User: The target is an RNA-binding S4 domain-containing protein from Alteromonadales, perhaps only one domain of it, and the binder is a nanobody.
Target sequence: MTESIRLDKFLWAARFAKTRSVARDLVQSGKVTVNGQKVKPAKTVQVGDLVKCPRGYDVYEIEILALSEQRRSAQEAAKLFQETTESQTKREAQAELRKLNALYNPHPDTKPDKKQRRDLLKFKNS
Starting nanobody: DVQLQASGGGSVQAGGSLRLSCVASQNISNVDRLGWYRQVPGSQRERVALIRNGDIEYAGSVEGRFTISRDNAKNSIYLQMNNLKPEDSAVYYCRANFGENYWGQGTQVTVSS

Co-folded model of the target and the binder:
Amino acid sequence: MTESIRLDKFLWAARFAKTRSVARDLVQSGKVTVNGQKVKPAKTVQVGDLVKCPRGYDVYEIEILALSEQRRSAQEAAKLFQETTESQTKREAQAELRKLNALYNPHPDTKPDKKQRRDLLKFKNS
Amino acid sequence: DVQLQASGGGSVQAGGSLRLSCVASQNISNVDRLGWYRQVPGSQRERVALIRNGDIEYAGSVEGRFTISRDNAKNSIYLQMNNLKPEDSAVYYCRANFGENYWGQGTQVTVSS
């Protein structure tokens, strides 16, 4: 029975990193915090800990709901944590900004209609 | 730093009630995350109840039987546990986030059938 596991193992099992080595590097880079503090890869975590970790071009803040020593499907891995409301809100806002910024870089086969352009101007001015 | 002092555990028969208390050494009025967790030795800690930004969440196994509350004037967090079952036996830990995550020392709850 596992009461705690290493942070790098958790990040790997939860699919925040493809390998344990990538997870260790992420933690050593100083971009991962546990309960608000920078930590070493060997730091152990348990249910209830808050982890802030980069994933792609976003930073996720999650609460640990369960521990696993195995890396399973993405569907199962998603059951290991719950993203905080603030983290989710920030990511959703950034995703919307990325969509709007794509309208500034038209592709030869696509361009925004008048409504999409008007909405972009409203977003920039608010 | 911040200290959390948990109390109110004890032994009860199934169907009984207990009220857990957790007193913080600092003012909790602005604390957004307050909760109760429990752990049986050799098992993972389980989230039981959480107040998060004013919203309350319960584990499915305790919903309708347990009630989390706070009293900011007393810097206290409570867990009212009704209709207790043997599977509720565990050490109960309170939690509060004062920018960092703090834990109480735990209080034992034992429910006999």
């Amino acid at each position: 029975m596992t009461e705690s596991i290493r942070l790098d193992k958790f990040l790997w099992a939860a699919r925040f990193a493809k390998t344990r080595s990538v997870a260790r590097d992420l933690v050593q880079s100083g971009k991962v915090t546990v309960n608000g503090q920078k930590v070493k890869p060997a730091k152990t975590v348990q249910v209830g800990d808050l982890v802030k970790c980069p994933r792609g071009y976003d930073v996720y803040e999650i609460e640990i709901l369960a521990l696993s020593e195995q890396r399973r499907s993405a569907q199962e891995a998603a059951k290991l944590f719950q993203e905080t409301t603030e983290s989710q809100t920030k990511r959703e806002a950034q995703a919307e900004l990325r969509k709007l910024n794509a309208l500034y870089n038209p592709h030869p086969d696509t361009k925004p209609d008048k409504k999409q352009r008007r909405d972009l101007l409203k977003f920039k001015n608010s | 730093d911040v200290q959390l002092q948990a109390s109110g555990g004890g032994s009860v028969q199934a169907g009984g009630s207990l009220r857990l208390s957790c007193v913080a050494s600092q003012n909790i009025s602005n604390v957004d995350r307050l909760g109760w967790y429990r752990q049986v030795p050799g098992s993972q800690r389980e989230r039981v109840a959480l107040i998060r930004n004013g919203d309350i969440e319960y584990a499915g196994s305790v919903e309708g039987r347990f009630t989390i509350s706070r009293d900011n004037a007393k810097n206290s967090i409570y867990l009212q546990m009704n209709n207790l079952k043997p599977e509720d036996s565990a050490v109960y830990y309170c939690r509060a986030n004062f920018g960092e995550n703090y834990w109480g020392q735990g209080t034992q709850v034992t429910v006999s059938s």
Which part of the target matters here?

Advisor: The site combines strand residues Gly48, Asp49, Leu50, Glu63, Ala66, Leu67 and Gln82, the helix residues Thr85 and Glu86, and loop residues including Asn35, Gln46, Val47, Leu65 and Thr84. It offers acidic side chains, a greasy spot at Leu50 and exposed backbone. Residues are numbered sequentially along each chain. Every structure and every outcome discussed here is computed; none is measured.

User: Begin with arginine 95 to tyrosine, in CDR3. What does Arg95 touch?

Advisor: That is unknown, because the model can't settle on how the starting nanobody docks. The replacement is predicted to be harmful, so the start remains the running best. Tyr95 has no dependable placement either. One inference is that losing a positive charge costs something against an acidic site.

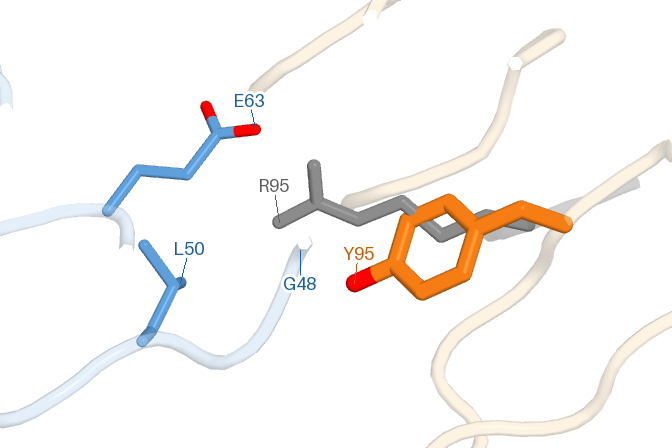
Arginine 95 to tyrosine, with the old side chain in gray, the new one in orange and target residues Gly48, Leu50 and Glu63 in blue. These views use one predicted model apiece and draw its polar contacts as dashes; the text follows the consensus of the predictions, so the two can differ.

User: What about arginine 33 to glutamate in CDR1, together with arginine 95 to asparagine?

Advisor: Neither arginine has a reliable contact to report beforehand. This mutant is expected to reduce affinity, and the start is kept. The new side chains can't be placed reliably. Swapping two positive charges for one negative and one neutral group probably suits an acidic surface poorly, though the pair can't be separated.

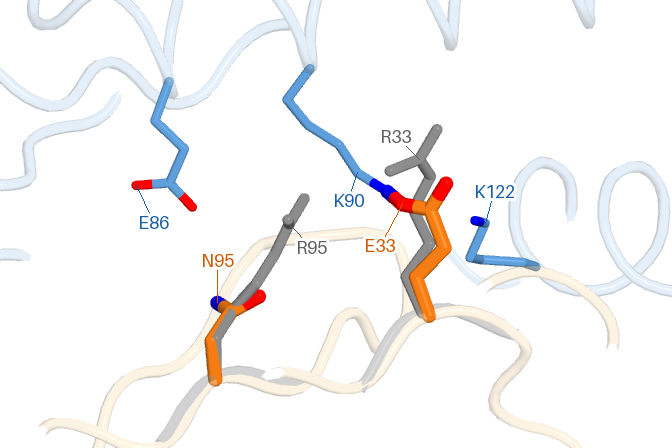
Arginine 33 to glutamate and arginine 95 to asparagine, with the old binder laid onto the new pose and target residues Glu86, Lys90 and Lys122 drawn.

User: Next, glycine 54 to aspartate in CDR2 and asparagine 97 to leucine in CDR3. Any known contacts?

Advisor: None that can be trusted at this stage. With both replacements, the modelled interaction gets stronger, and this mutant becomes the running best. Leu97 now rests against the target's Asn35 and Leu50, while Asp54 makes no lasting contact. A greasy side chain beside Leu50 is a plausible gain, but Asp54's share is unknown.

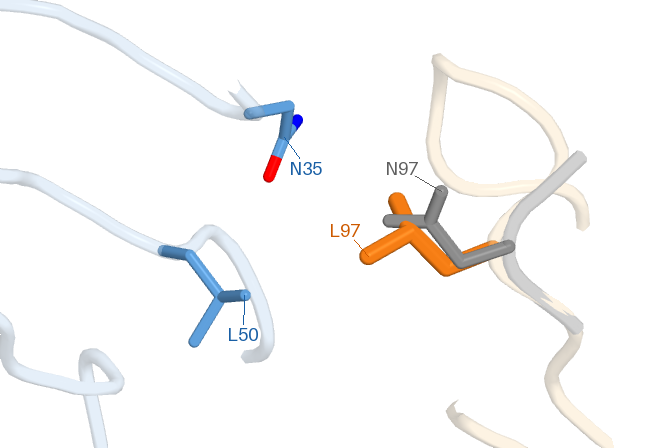
Asparagine 97 to leucine, with the old binder laid onto the new pose and target residues Asn35 and Leu50 drawn.

User: Glu57 in CDR2 lightly touches the target's Gln82 and Thr85. What if glutamate 57 becomes aspartate?

Advisor: The modelled interaction gets weaker, so the mutant is not carried forward. Asp57 keeps only a slight touch on Gln82, and the binder's Arg33 loses its salt bridge with Glu63. Aspartate has the same charge but is shorter, which may explain the lost reach; the contacts don't say why Arg33 is affected.

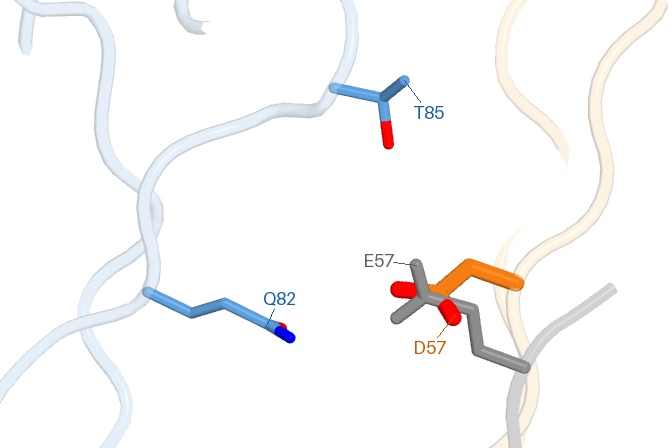
Glutamate 57 to aspartate, with target residues Gln82 and Thr85 drawn.

User: Now glutamate 100 to lysine, in CDR3, where Glu100 just grazes Asn35.

Advisor: This replacement is predicted to be harmless, with binding about level, and the running best stays as it is. Lys100 grazes Asn35 in the same way. Reversing the charge probably matters little where contact is so slight.

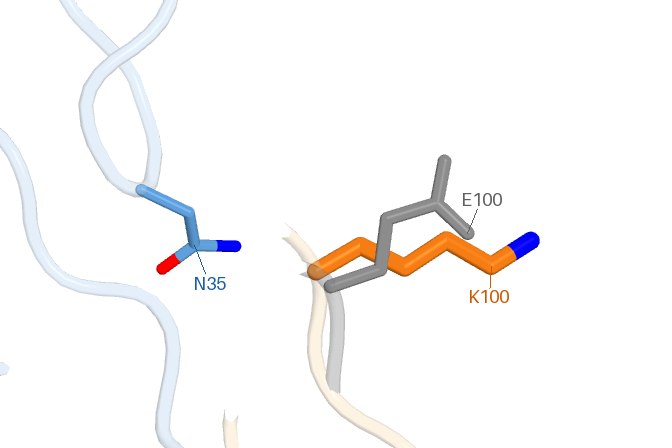
Glutamate 100 to lysine, with target residue Asn35 drawn.

User: Consider leucine 97 to serine with asparagine 101 to aspartate, both in CDR3. What do they replace?

Advisor: Leu97 lies against Asn35 and Leu50, and Asn101 hydrogen-bonds to Asp49 and to the backbone of Gly48. The double mutant is predicted to be very harmful and is dropped. Neither new side chain can be placed with confidence. Asp101 would bring a negative charge towards Asp49, a likely penalty, but losing Leu97 could matter as much.

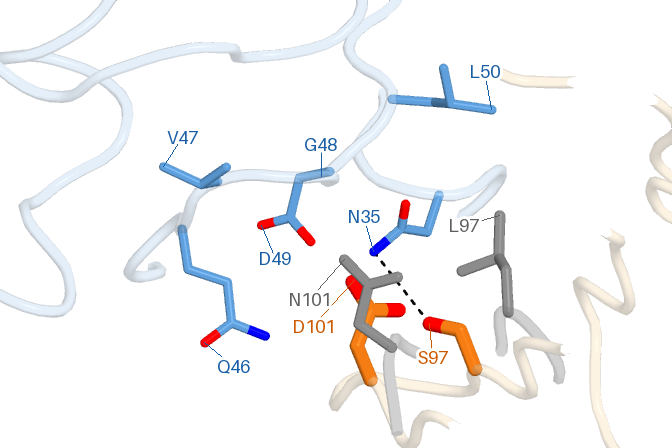
Leucine 97 to serine and asparagine 101 to aspartate, with target residues Asn35, Gln46, Val47, Gly48, Asp49 and Leu50 drawn.

User: And arginine 52 to tyrosine in CDR2, with asparagine 101 to leucine?

Advisor: Arg52 hydrogen-bonds to Thr85 and forms a salt bridge with Glu86; Asn101 has the bonds just described. The pair is expected to reduce affinity, leaving the running best in place. No contacts can be assigned to Tyr52 or Leu101. Leucine's side chain can't form hydrogen bonds, so it probably can't stand in for Asn101, though Tyr52 may contribute to the loss.

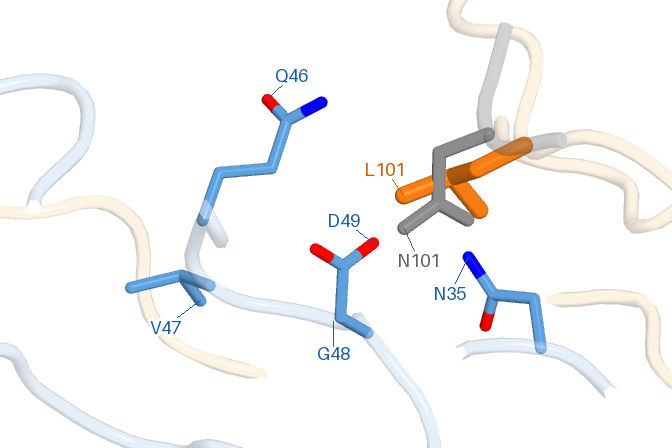
Asparagine 101 to leucine, with target residues Asn35, Gln46, Val47, Gly48 and Asp49 drawn.

User: Arg33 lies against the target's Leu50 and forms a salt bridge with Glu63. Could arginine 33 to lysine preserve that?

Advisor: The predictions say no: the modelled interaction gets much weaker, and Arg33 is retained. Lys33 has no dependable placement. As this is a single replacement, it shows that positive charge alone isn't enough here. Arginine's larger, flatter charged group may be what suits both neighbours.

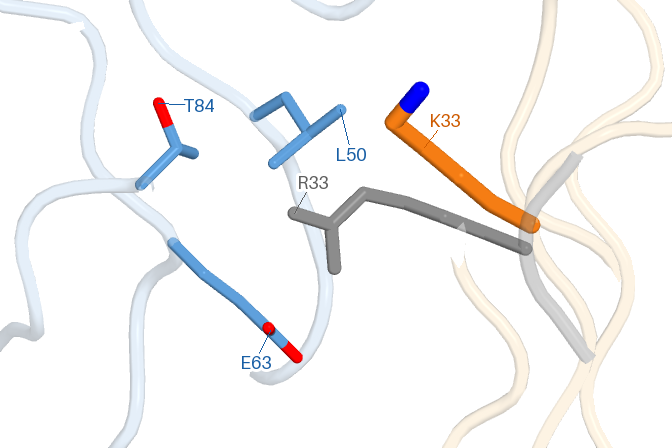
Arginine 33 to lysine, with target residues Leu50, Glu63 and Thr84 drawn.

User: What of arginine 52 to glutamine plus arginine 95 to leucine?

Advisor: Arg52 holds Thr85 and Glu86, while Arg95 hydrogen-bonds to the backbone of Gly48, rests on that glycine and forms a salt bridge with Glu63. Together the replacements are predicted to be severely harmful, and neither is kept. The new residues can't be placed reliably. Leu95 has no charge to pair with Glu63, a probable cost, but Gln52's part is not isolated.

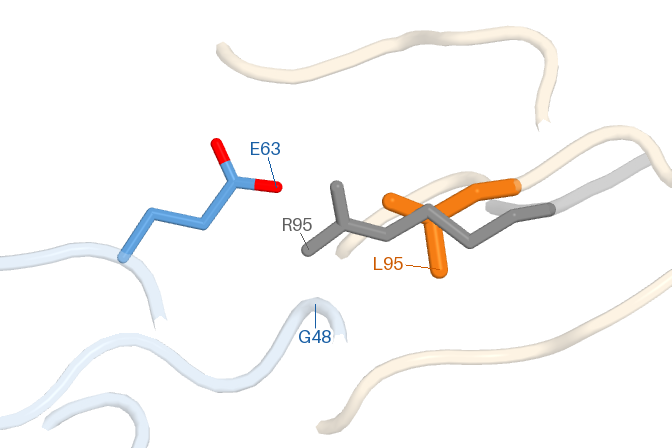
Arginine 95 to leucine, with target residues Gly48 and Glu63 drawn.

User: Try aromatic rings: arginine 33 to tyrosine and leucine 97 to phenylalanine. Arg33 holds Leu50 and Glu63, and Leu97 touches Asn35 and Leu50.

Advisor: This mutant is expected to reduce affinity sharply, so the running best is unchanged. Both rings lack a trustworthy position. Phe97 may be too bulky for the place Leu97 occupies, but Tyr33 could equally be at fault.

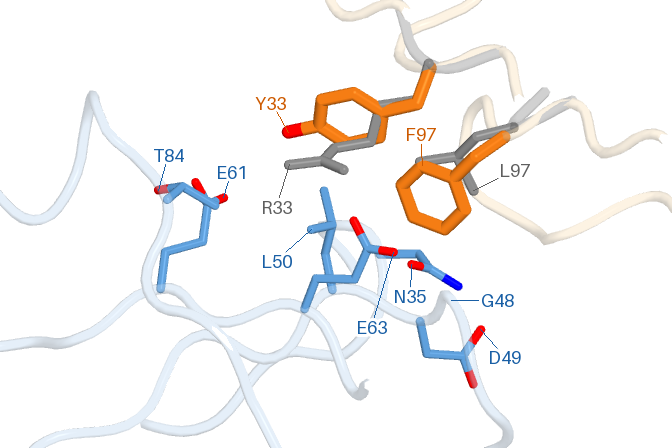
Arginine 33 to tyrosine and leucine 97 to phenylalanine, with the mutant laid onto the earlier design's pose and target residues Asn35, Gly48, Asp49, Leu50, Glu61, Glu63 and Thr84 drawn.

User: How about arginine 33 to histidine with glutamate 57 to lysine? Arg33 has those same two partners, and Glu57 only brushes Gln82 and Thr85.

Advisor: Predicted binding is roughly unchanged, and the mutant isn't carried forward. His33 still lies against Leu50 but lacks the salt bridge, and Arg95 loses its own bridge to Glu63. Lys57 now rests on Gln82, while Arg52 exchanges its hydrogen bond to Thr85 for contact with Thr84. Lys57's added positive charge may offset some losses near this acidic surface.

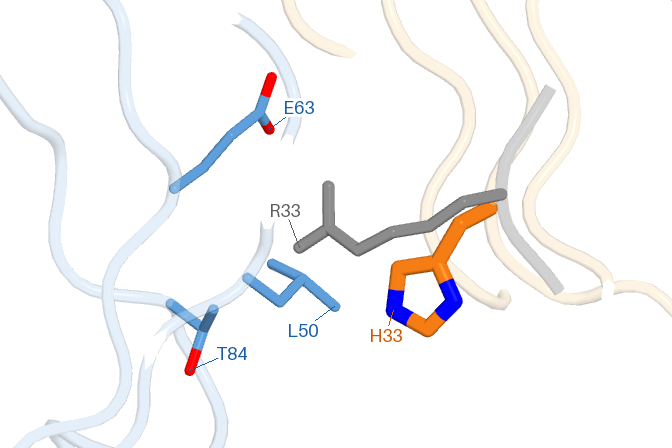
Arginine 33 to histidine, with target residues Leu50, Glu63 and Thr84 drawn.

User: Then arginine 33 to valine, with glycine 99 to leucine in CDR3?

Advisor: Arg33 is still the residue bridging to Glu63 and resting on Leu50; Gly99 has only a faint touch on Asn35. The modelled interaction gets far weaker, and both original residues stay. Neither replacement can be placed confidently. Val33 offers Glu63 nothing polar, a likely cost, though Leu99 may also do harm.

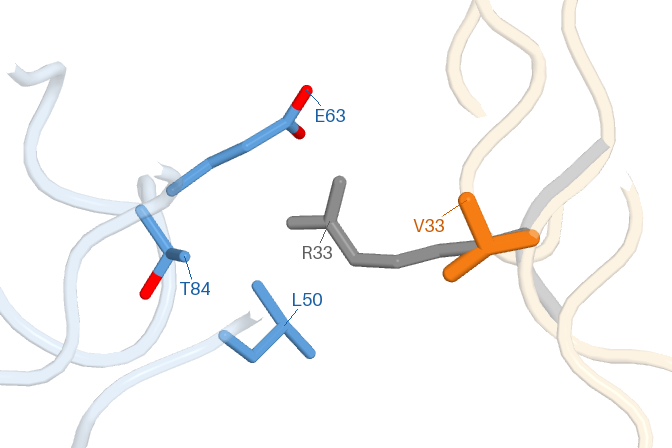
Arginine 33 to valine, with the mutant laid onto the earlier design's pose and target residues Leu50, Glu63 and Thr84 drawn.

User: Next is leucine 50 to isoleucine with arginine 52 to glycine, both in the binder's CDR2.

Advisor: The binder's Leu50 only skims Glu63, whereas Arg52 engages Thr85 and Glu86. The pair is predicted to be harmful and is set aside. Ile50 keeps the light touch, Gly52 has no steady contact, and Glu57 gains a hydrogen bond to Thr85. Against that, framework residues Tyr37, Gln44 and Arg47 lose contacts with Val47, Leu67 and Glu63 respectively. Those wider losses may outweigh the gain.

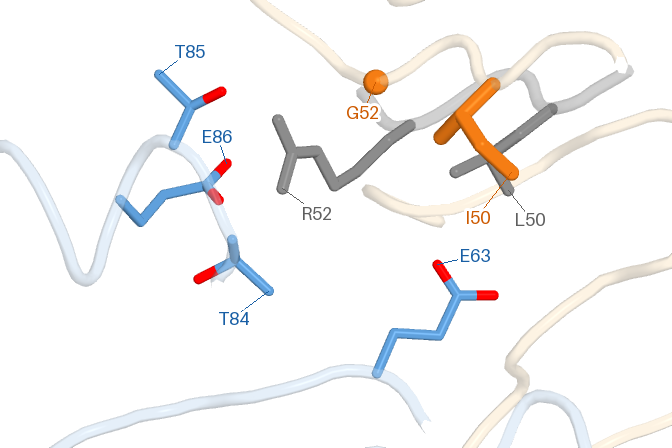
Leucine 50 to isoleucine and arginine 52 to glycine, with target residues Glu63, Thr84, Thr85 and Glu86 drawn.

User: And arginine 95 to isoleucine with asparagine 101 to serine? Arg95 engages Gly48 and Glu63; Asn101 bonds to Gly48 and Asp49.

Advisor: A large loss of affinity is expected, and the running best holds. Neither new residue has a reliable placement. Like leucine, isoleucine can't pair its side chain with Glu63 through charge, which probably hurts. Ser101's effect remains unseparated.

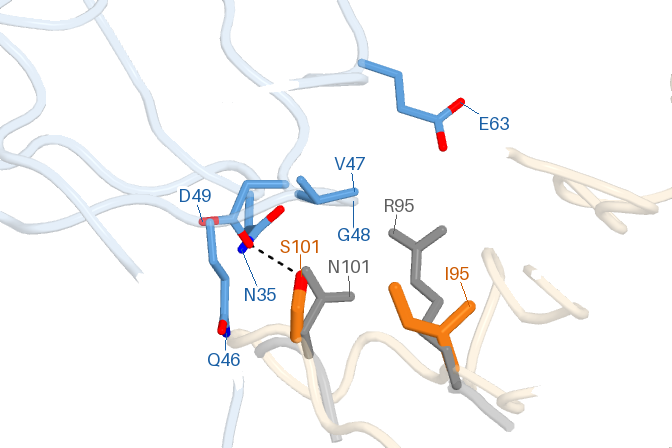
Arginine 95 to isoleucine and asparagine 101 to serine, with target residues Asn35, Gln46, Val47, Gly48, Asp49 and Glu63 drawn.

User: Consider asparagine 53 to lysine in CDR2 with asparagine 101 to glutamine. Asn53 slightly touches Glu86, and Asn101 has its usual bonds.

Advisor: This mutant is predicted to be helpful and becomes the running best. Gln101 bonds to Asp49 and the backbone of Val47, and rests on Gly48; Lys53 has no steady contact. There are costs: Arg52 loses its bond to Thr85, Arg95 its packing against Gly48, and Trp103 a bond to Gln46, while Asp32 comes near the like-charged Glu86. Glutamine's longer polar side chain may help, but Lys53's role is unresolved.

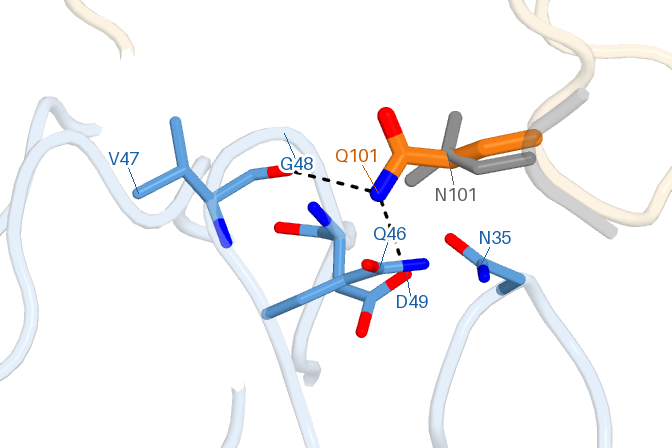
Asparagine 101 to glutamine, with target residues Asn35, Gln46, Val47, Gly48 and Asp49 drawn.

User: In that new running best, Arg52 merely grazes Glu86. What does arginine 52 to serine do?

Advisor: The modelled interaction gets stronger again, and the mutant is carried forward. Ser52 makes no lasting contact. Elsewhere, Arg47 gains contact with Leu65 and Glu57 with Gln82; Asp32 is no longer close to Glu86, but Asp54 now is. Removing a positive charge near Glu86 would not obviously help, so the contacts leave the cause uncertain.

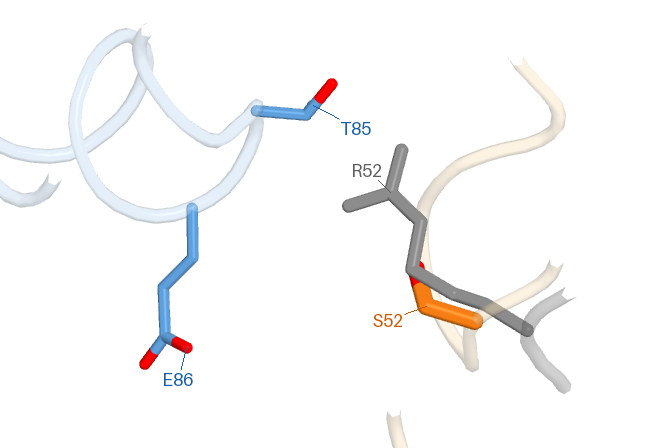
Arginine 52 to serine, with target residues Thr85 and Glu86 drawn.

User: Which design is best overall?

Advisor: It is this last mutant, which carries Ser52, Lys53, Asp54, Leu97 and Gln101. Its predicted binding is far stronger than the start's, and its interface is modelled with confidence.
Final nanobody: DVQLQASGGGSVQAGGSLRLSCVASQNISNVDRLGWYRQVPGSQRERVALISKDDIEYAGSVEGRFTISRDNAKNSIYLQMNNLKPEDSAVYYCRALFGEQYWGQGTQVTVSS

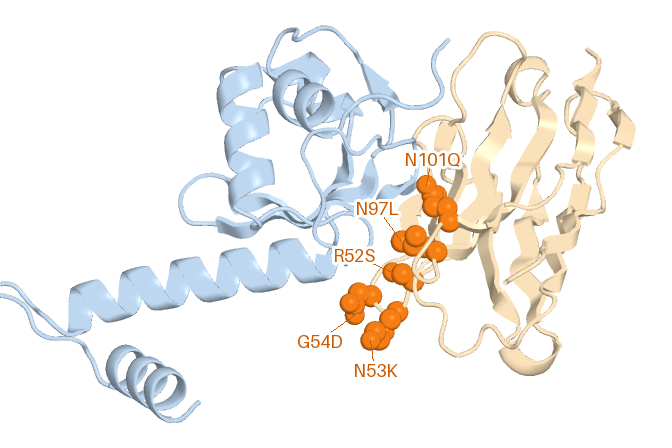
The whole final complex, with the target in pale blue, the binder in pale orange and the side chains that differ from the start as orange spheres.

User: So what does this target want from a binder?

Advisor: The predictions favor arginine at 33 and 95, both paired with Glu63. At 33, lysine alone fails badly; histidine is tolerated only alongside Lys57. At 95, every uncharged replacement tried accompanies a loss, although only tyrosine is tested alone.

Position 97 favors a medium-sized greasy side chain against Asn35 and Leu50: leucine appears in the gain, while serine and phenylalanine appear in losing pairs. Position 101 seems to want a polar, uncharged side chain long enough to reach Val47, Gly48 and Asp49. Glutamine fits that; aspartate, leucine and serine accompany losses, always with a second replacement.

In the framework, Tyr37, Gln44 and Arg47 are worth preserving for their contacts with Val47, Gly48, Glu63, Leu65, Leu67 and Gln82. In CDR2, Asp55 bonds to Thr85, and Glu57 reaches Gln82 better than aspartate does. Position 52 depends on context: serine helps in the later design, whereas tyrosine, glutamine and glycine accompany losses earlier. Position 100 tolerates a charge reversal.

What to avoid, on these predictions, is giving up the arginines facing Glu63, shrinking or overfilling position 97, and placing acid at 101 beside Asp49. Asp54 near Glu86 remains a possible weak point, not a proven one.